Reading a minibinder's interface with CarD

The starting design is a 64-residue minibinder that lays two helices and their connecting loop against CarD, an RNA polymerase-binding transcription factor from Acidaminococcaceae.

Target sequence: MFAIGDKVVYPMHGAGIIEEIEERNLDGNIVEYFILQMLLGDMKVMIPKGNVERVGVRHIVDKKILTKVESVLKDRPENIMKTITWNRRFNMYLDKMKSGDIFEVADVVRTLAVQEDTKKLSTGERRLLNTAKQILLSEVMLVRSCDGPNSEAWLMKFFG

Starting design: NEAEDELEEKQNMLQFWILKLLNFLKGTNPTATDDPDVFAYFQILIKEVEEAEEEVEEAYKKVQ

Structure prediction before any mutation:
């Protein structure tokens, strides 16, 4: 159940706040829409109420969960995927981002950020990292009630 | 082969932006309102797909 003022995550697109509920008459049917004010990008997304579950919209995580996200960001597992092709790695990143799971998104951020410390990222890897960071940090900003620069400072603590 | 590697990367990025646009369209109806802020995000997603398509075309020319 979602209401105006709720802080939510739209998988693949980031976190936002439900700003309005609007009704439209579509072919004689009244359809209710949530209007999400997206946090990063300063844009709005209009989602029919009937689509919310299907697209995986969820409330932001509890602040105590963020401590577990920090553990993901600090973790440095052995690189057991070094024989995996770029195309396979890309699909793994994409699947994790599609899940909408904050831990999976954090894992993408951590993996690419750690790689950047040891070698240059390709242009595609840079774009994936930036997108994953935008998604993660938009939720962190809402969970921590902080601005963009503060959320970036929080993230930088885990990389070094 | 650097040109072939570049082409594959650009194709993956095009796939990423197309999937992001399709994911958005499954969940939203950007044409159901005249609110320019809703339409602006849709236009950004389209622009990213178009830019990625151009990058694939440029990379493809380097491979031939």
């Amino acid at each position: 159940m979602f209401a105006i003022g709720d802080k939510v995550v739209y998988p693949m697109h980031g976190a936002g706040i439900i700003e309005e509920i609007e009704e439209r008459n579509l072919d004689g049917n009244i359809v209710e829409y949530f209007i999400l004010q997206m946090l990063l990008g300063d844009m709005k997304v209009m989602i029919p109420k009937g689509n919310v579950e299907r697209v995986g919209v969820r409330h932001i995580v509890d602040k105590k969960i963020l401590t577990k996200v920090e553990s993901v960001l600090k973790d440095r597992p052995e690189n057991i995927m070094k024989t995996i092709t770029w195309n396979r790695r890309f699909n793994m990143y994409l699947d994790k981002m599609k899940s909408g799971d904050i831990f999976e998104v954090a894992d993408v951020v951590r993996t690419l950020a750690v790689q950047e410390d040891t070698k240059k990222l390709s242009t595609g890897e840079r774009r994936l990292l930036n997108t994953a960071k935008q998604i993660l940090l938009s939720e962190v900003m809402l969970v921590r009630s902080c601005d963009g620069p503060n959320s970036e400072a929080w993230l930088m603590k885990f990389f070094g | 082969n650097e040109a072939e590697d570049e082409l594959e990367e650009k194709q993956n990025m095009l796939q990423f932006w197309i999937l992001k646009l399709l994911n958005f369209l499954k969940g939203t109806n950007p044409t159901a309102t005249d609110d320019p802020d809703v339409f602006a995000y849709f236009q950004i997603l389209i622009k990213e797909v178009e830019e990625a398509e151009e990058e694939v075309e440029e990379a493809y020319k380097k491979v031939q």

The binder's first helix sets Phe16 among target Phe90, Leu94, Met97 and Leu128, then runs past target Met12 and His13. The loop and second helix cover the target strand from Met43 to Met46. All structures here are computed, so read every effect on binding as a prediction, not a measurement.

1. Binder Trp17, in the first helix, has no steady target contact. What does tyrosine in its place do to affinity? It raises predicted affinity, and this variant becomes the current lead. Tyr17 only grazes target Arg127, while binder Thr28 gains contact with target Val45; neither clearly explains the gain.

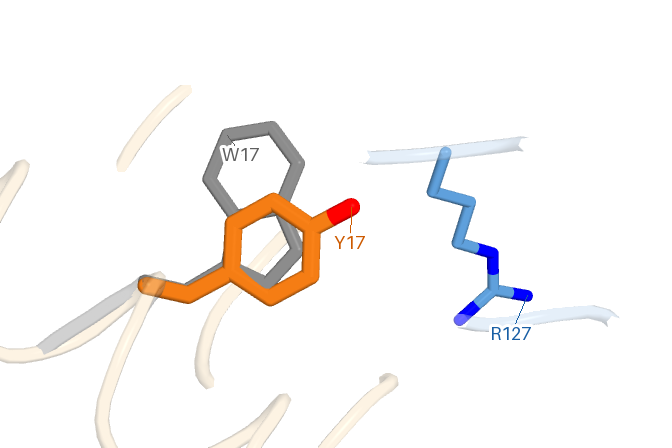
Tyrosine (orange) in place of Trp17 (gray), beside target Arg127 (blue). Dashes in these pictures mark polar contacts in a single prediction; the text counts only contacts that most of the models share.

2. Binder Lys26, late in that helix, rests on target Arg54 and hydrogen-bonds through its backbone to target Asn51 and Arg54. How does glutamate in its place rate? Very harmful, the prediction says. No reliable pose emerges, and charge offers no easy explanation, since glutamate should attract arginine.

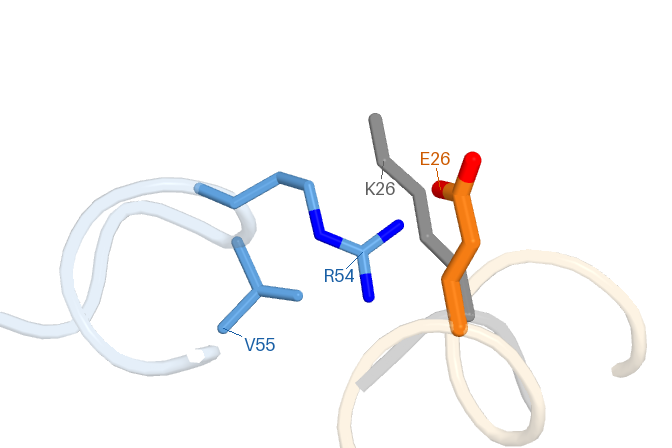
Glutamate in place of Lys26, laid onto the earlier pose by target Arg54 and Val55.

3. Binder Gly27 ends the first helix, brushing target residues including Tyr10, Asn51 and Val55. Is tryptophan in its place an improvement or a regression? Neither; predicted binding is on par, and the current lead stays. Trp27 lies against target Asn51, Arg54 and Val55, so added contact need not help.

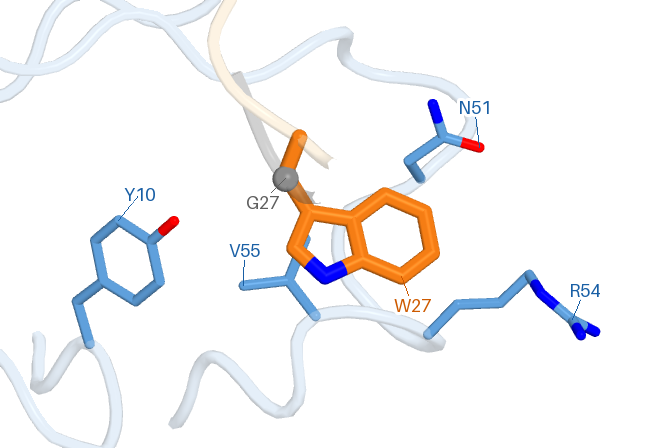
Tryptophan in place of Gly27, with target Tyr10, Asn51, Arg54 and Val55.

4. Binder Lys20, in the first helix, leans on target Met12 and His13. Would isoleucine there, with leucine in place of the lightly engaged Gly27, be a gain or a loss? A large predicted loss. Ile20 keeps target Met12 but loses His13, which may contribute, while Leu27 meets target Tyr10 and Val55.

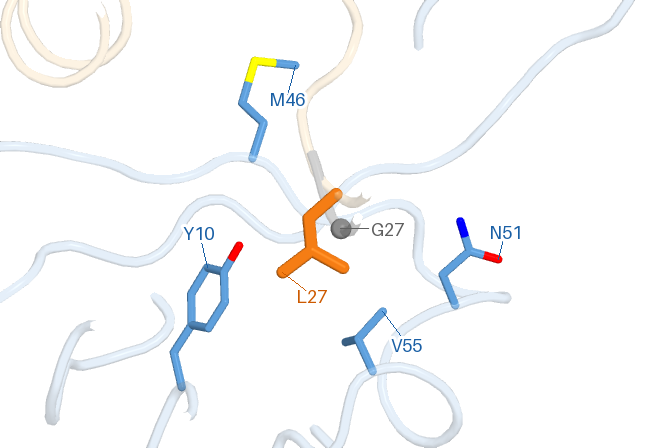
Leucine in place of Gly27, with target Tyr10, Met46, Asn51 and Val55.

5. How does leucine in place of binder Gly27 alter the interaction on its own? The modelled interaction is diminished. Leu27 contacts target Tyr10, Ile47 and Val55, but bulk alone cannot explain the loss, since tryptophan is tolerated. The steeper fall in step 4 suggests that Ile20 carries its own cost.

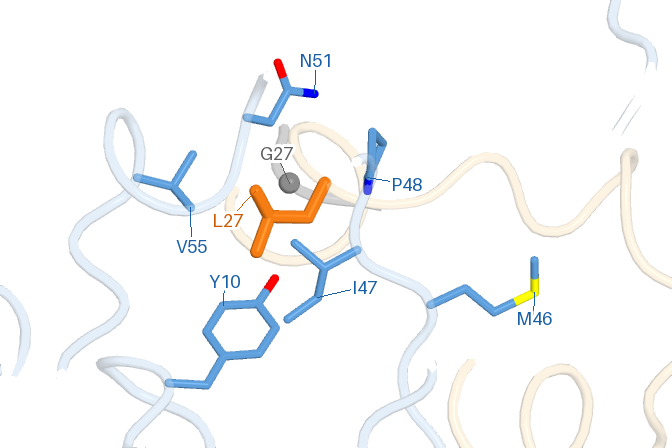
Leucine in place of Gly27, with target Tyr10, Ile47, Val55 and their neighbors.

6. Binder Gln15, in the first helix, skims target Phe90, Asn91 and Leu94. What does leucine in its place do to affinity? It leaves predicted affinity about unchanged and is not kept. Leu15 only grazes target Phe90, probably burying too little surface to matter.

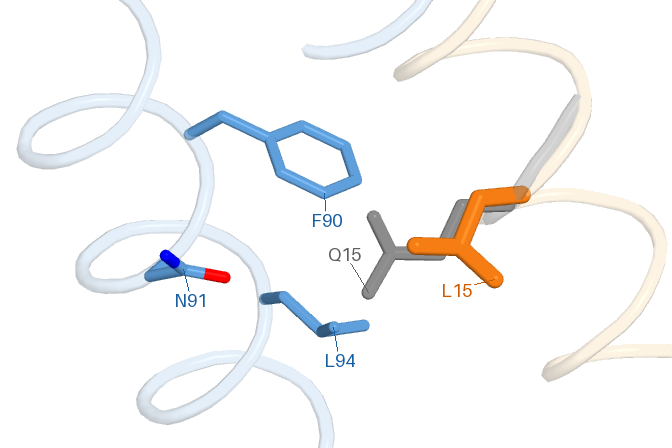
Leucine in place of Gln15, with target Phe90, Asn91 and Leu94.

7. Binder Phe24, in the first helix, sits against target His13 and Val45, while loop residue Asp35 brushes target Lys44. How does glycine in place of Phe24, with phenylalanine in place of Asp35, rate? Very harmful to predicted binding. Gly24 scarcely reaches the target, and Phe35 finds no steady partner. Lost aromatic packing and a more flexible helix are plausible causes, though neither substitution is tested alone.

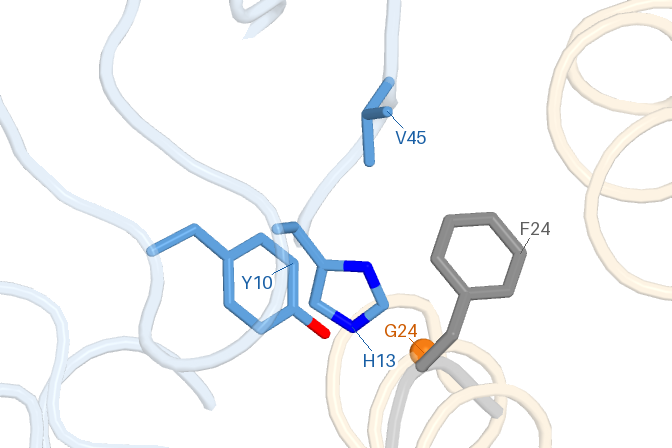
Glycine in place of Phe24, with target Tyr10, His13 and Val45.

8. Binder Asn23, in the first helix, touches target Met12 and hydrogen-bonds to target His13. Is isoleucine in its place an improvement or a regression? A predicted improvement, and it joins the current lead. Ile23 nestles against target Tyr10 and Met12, with a backbone hydrogen bond to Tyr10. A nonpolar side chain probably suits these neighbors better than an amide.

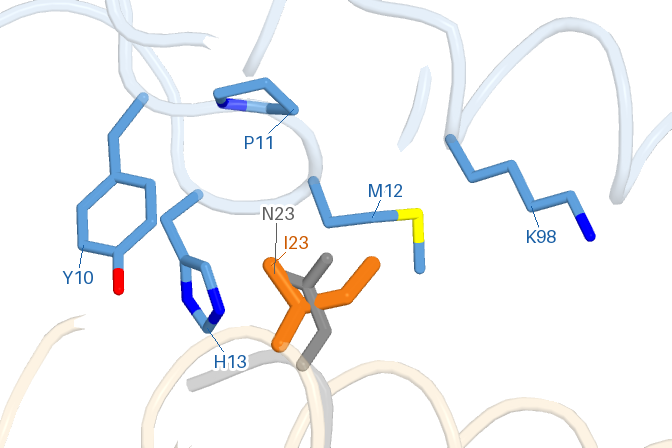
Isoleucine in place of Asn23, with target Tyr10, Met12, His13 and their neighbors.

9. Binder Met13, in the first helix, contacts target Gly124, Arg127 and Leu128; binder Lys20 contacts target Met12 and His13. Would tryptophan in place of Met13, with leucine in place of Lys20, be a gain or a loss? A predicted loss. Leu20 keeps lysine's contacts, Trp13 trades target Gly124 for Phe90, and binder Glu9 loses hydrogen bonds to target Ser122 and Gly124, though others form. The large ring may shift the helix, but either substitution could be responsible.

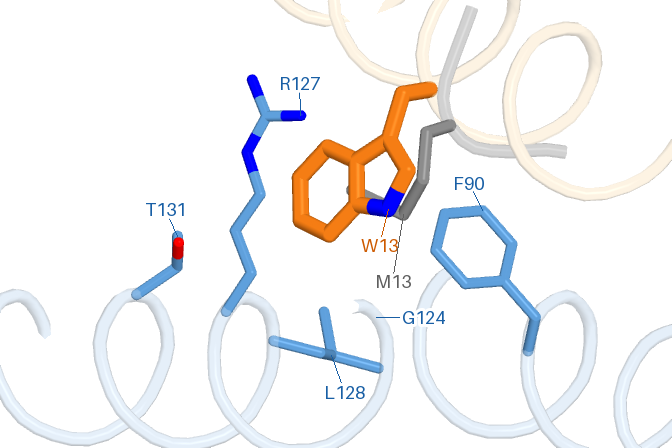
Tryptophan in place of Met13, near target Phe90, Gly124, Arg127 and Leu128.

10. Binder Leu19, in the first helix, meets target Leu94 and Lys98; Val38, in the second, meets target Lys44 and Met46. How does valine in place of Leu19, with threonine in place of Val38, alter the interaction? The modelled interaction is enhanced, and both are carried forward. Val19 keeps the same partners, while Thr38 hydrogen-bonds to the backbone of target Met46. A hydroxyl may suit that strand's polar backbone, though the credit cannot be divided.

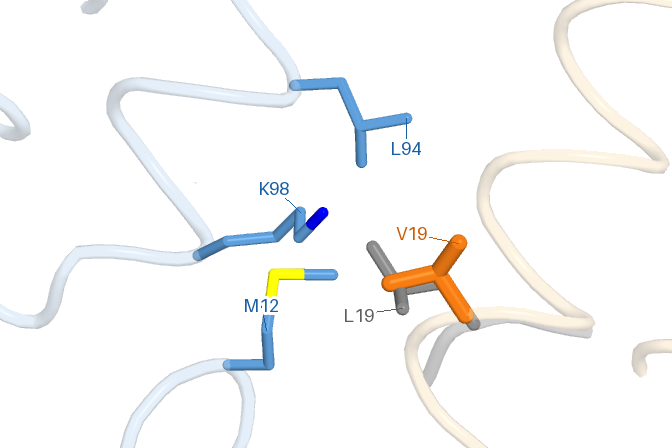
Valine in place of Leu19, with target Met12, Leu94 and Lys98.

11. Binder Phe16 sits among target Met12, Phe90, Leu94, Met97, Leu128 and Thr131; loop residue Thr33 touches target Tyr33 and Met46. What does isoleucine in place of each do to affinity? Predicted affinity hardly moves, and the current lead stays. Ile16 contacts target Phe90, Arg127 and Leu128, while Ile33 has no steady contact. The patch apparently accepts a smaller nonpolar side chain, at least in this pairing.

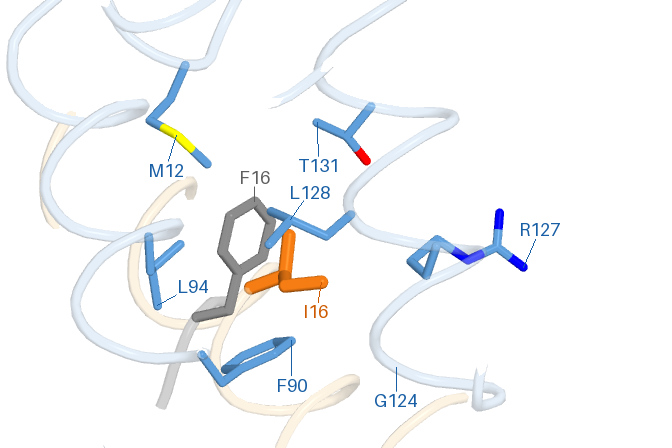
Isoleucine in place of Phe16, near target Phe90, Leu94, Arg127 and Leu128.

12. How does aspartate in place of binder Phe16, in that same patch, rate? Very harmful to predicted binding. No dependable pose is found, probably because burying a charge among nonpolar residues strips it of water without compensation.

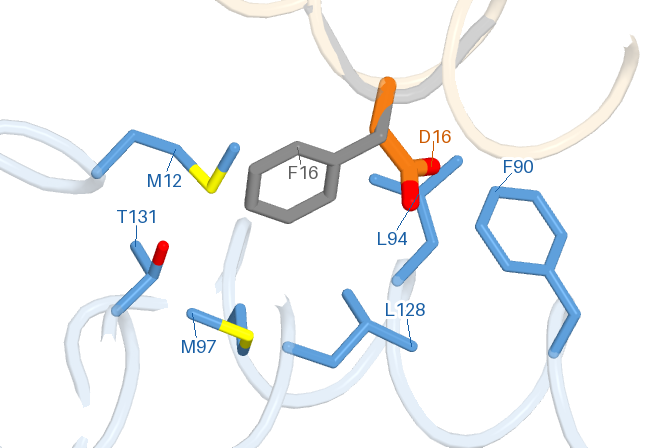
Aspartate in place of Phe16, laid onto the earlier pose near target Phe90, Leu94, Met97 and Leu128.

13. Binder Gln15 now rests on target Phe90 and Leu94, partners it shares with Phe16. Is tryptophan in place of Gln15, with tyrosine in place of Phe16, an improvement or a regression? A large predicted regression, with no trustworthy pose. Tryptophan's bulk, a buried tyrosine hydroxyl or both could be the cause.

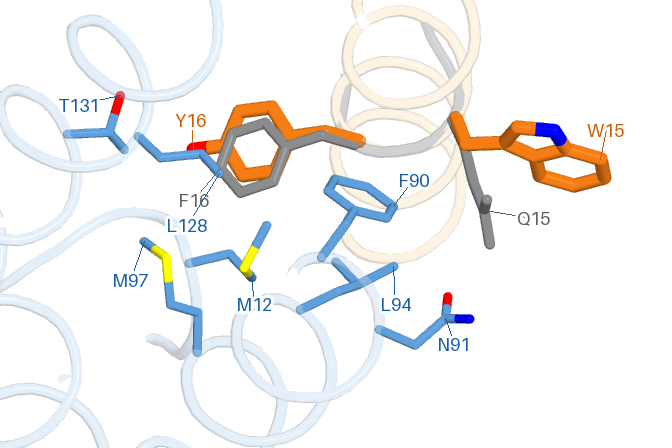
Tryptophan in place of Gln15 and tyrosine in place of Phe16, laid onto the earlier pose near target Phe90, Asn91 and Leu94.

14. Would asparagine in place of binder Gln15, against target Phe90 and Leu94, be a gain or a loss? A predicted loss. Asn15 only brushes target Leu94. Since similarly sized leucine is tolerated in step 6, asparagine's weaker preference for helices may matter alongside its shorter reach.

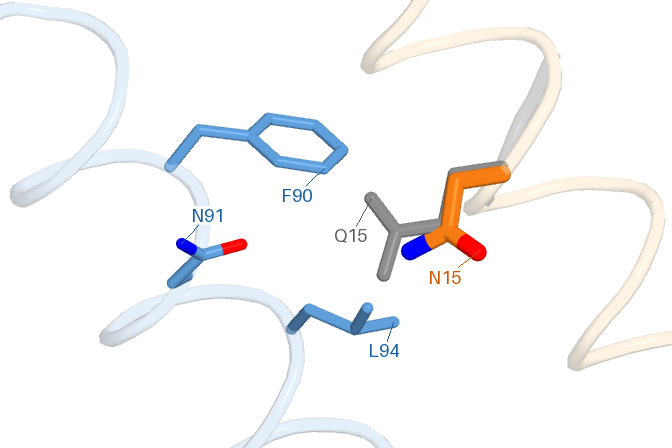
Asparagine in place of Gln15, with target Phe90, Asn91 and Leu94.

15. Binder Ile23 lies against target Met12. How does proline in its place alter the interaction? The modelled interaction is greatly diminished, and the binder cannot be placed reliably. Proline lacks the backbone hydrogen that a helix needs, so it probably distorts this one.

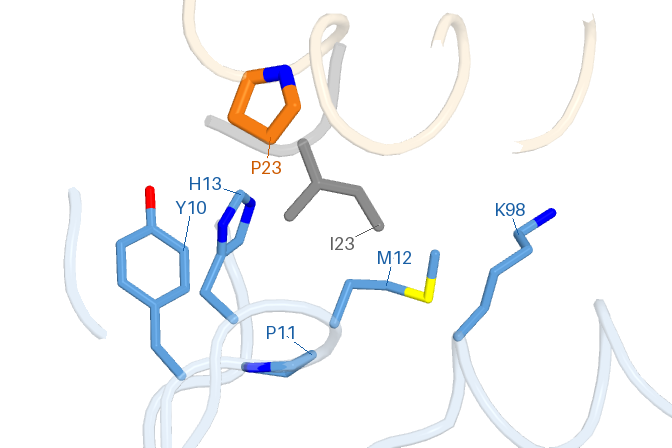
Proline in place of Ile23, laid onto the earlier pose near target Tyr10, Met12 and His13.

16. Binder Lys20 touches target Met12 and His13, its backbone hydrogen-bonding to the latter. What does tyrosine in its place do to affinity? It lowers predicted affinity. Tyr20 keeps those contacts, but binder Met13 loses target Leu128 and binder Phe16 loses target Met97, hinting that the helix sits less snugly.

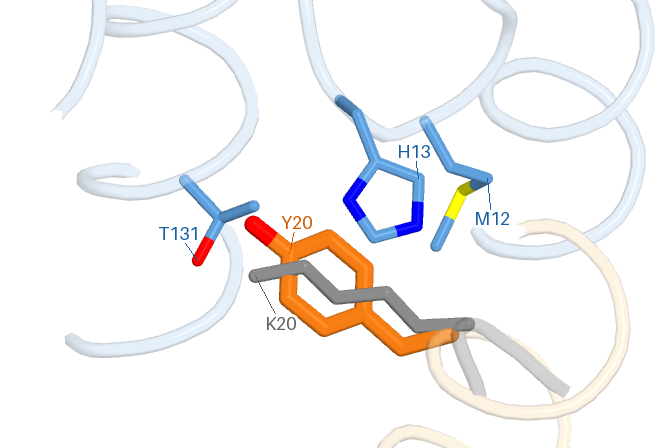
Tyrosine in place of Lys20, with target Met12, His13 and Thr131.

17. Binder Phe16 fills the nonpolar patch, while Tyr41, in the second helix, hydrogen-bonds to target His13 and touches target Met43 and Val45. How does glutamine in place of Phe16, with phenylalanine in place of Tyr41, rate? Very harmful, by prediction, and no convincing pose remains. A polar group in the patch is a likely cause, as in step 12, but the missing hydroxyl may also matter.

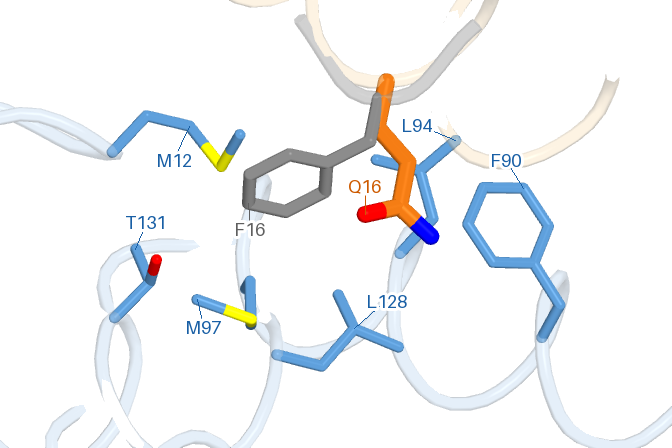
Glutamine in place of Phe16, laid onto the earlier pose near target Phe90, Leu94, Met97 and Leu128.

The best design is the lead from step 10, which carries Tyr17, Val19, Ile23 and Thr38. It is predicted to bind far better than the start, and its interface is modelled with confidence.

Final design: NEAEDELEEKQNMLQFYIVKLLIFLKGTNPTATDDPDTFAYFQILIKEVEEAEEEVEEAYKKVQ

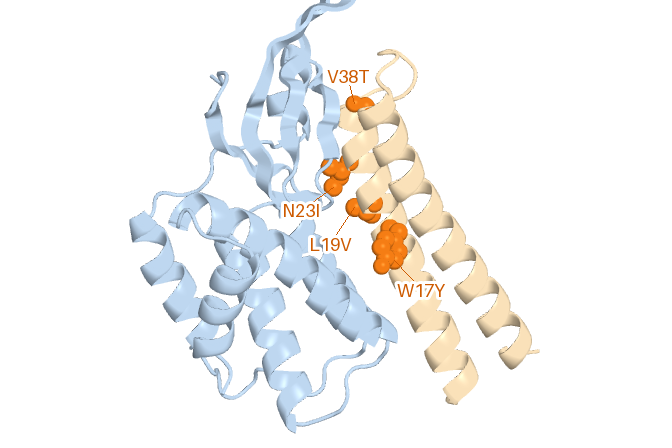
The final complex, with the target pale blue, the binder pale orange and the substituted side chains as orange spheres.

The predictions favor a binder whose first helix presents nonpolar side chains: phenylalanine or perhaps isoleucine at 16 for the patch around target Phe90 and Leu128, and isoleucine at 23 for target Met12. They favor tyrosine over tryptophan at 17, and keeping binder Gln15, Lys20 and Lys26. On evidence from paired substitutions only, they also favor binder Met13, Val19 and Phe24 for packing, with the hydroxyls of Thr38 and Tyr41 facing the target's Met46 backbone and His13, respectively. They disfavor a charge, and probably any polar group, at binder position 16, along with asparagine at 15, tyrosine and probably isoleucine at 20, proline at 23, glutamate at 26 and leucine at 27.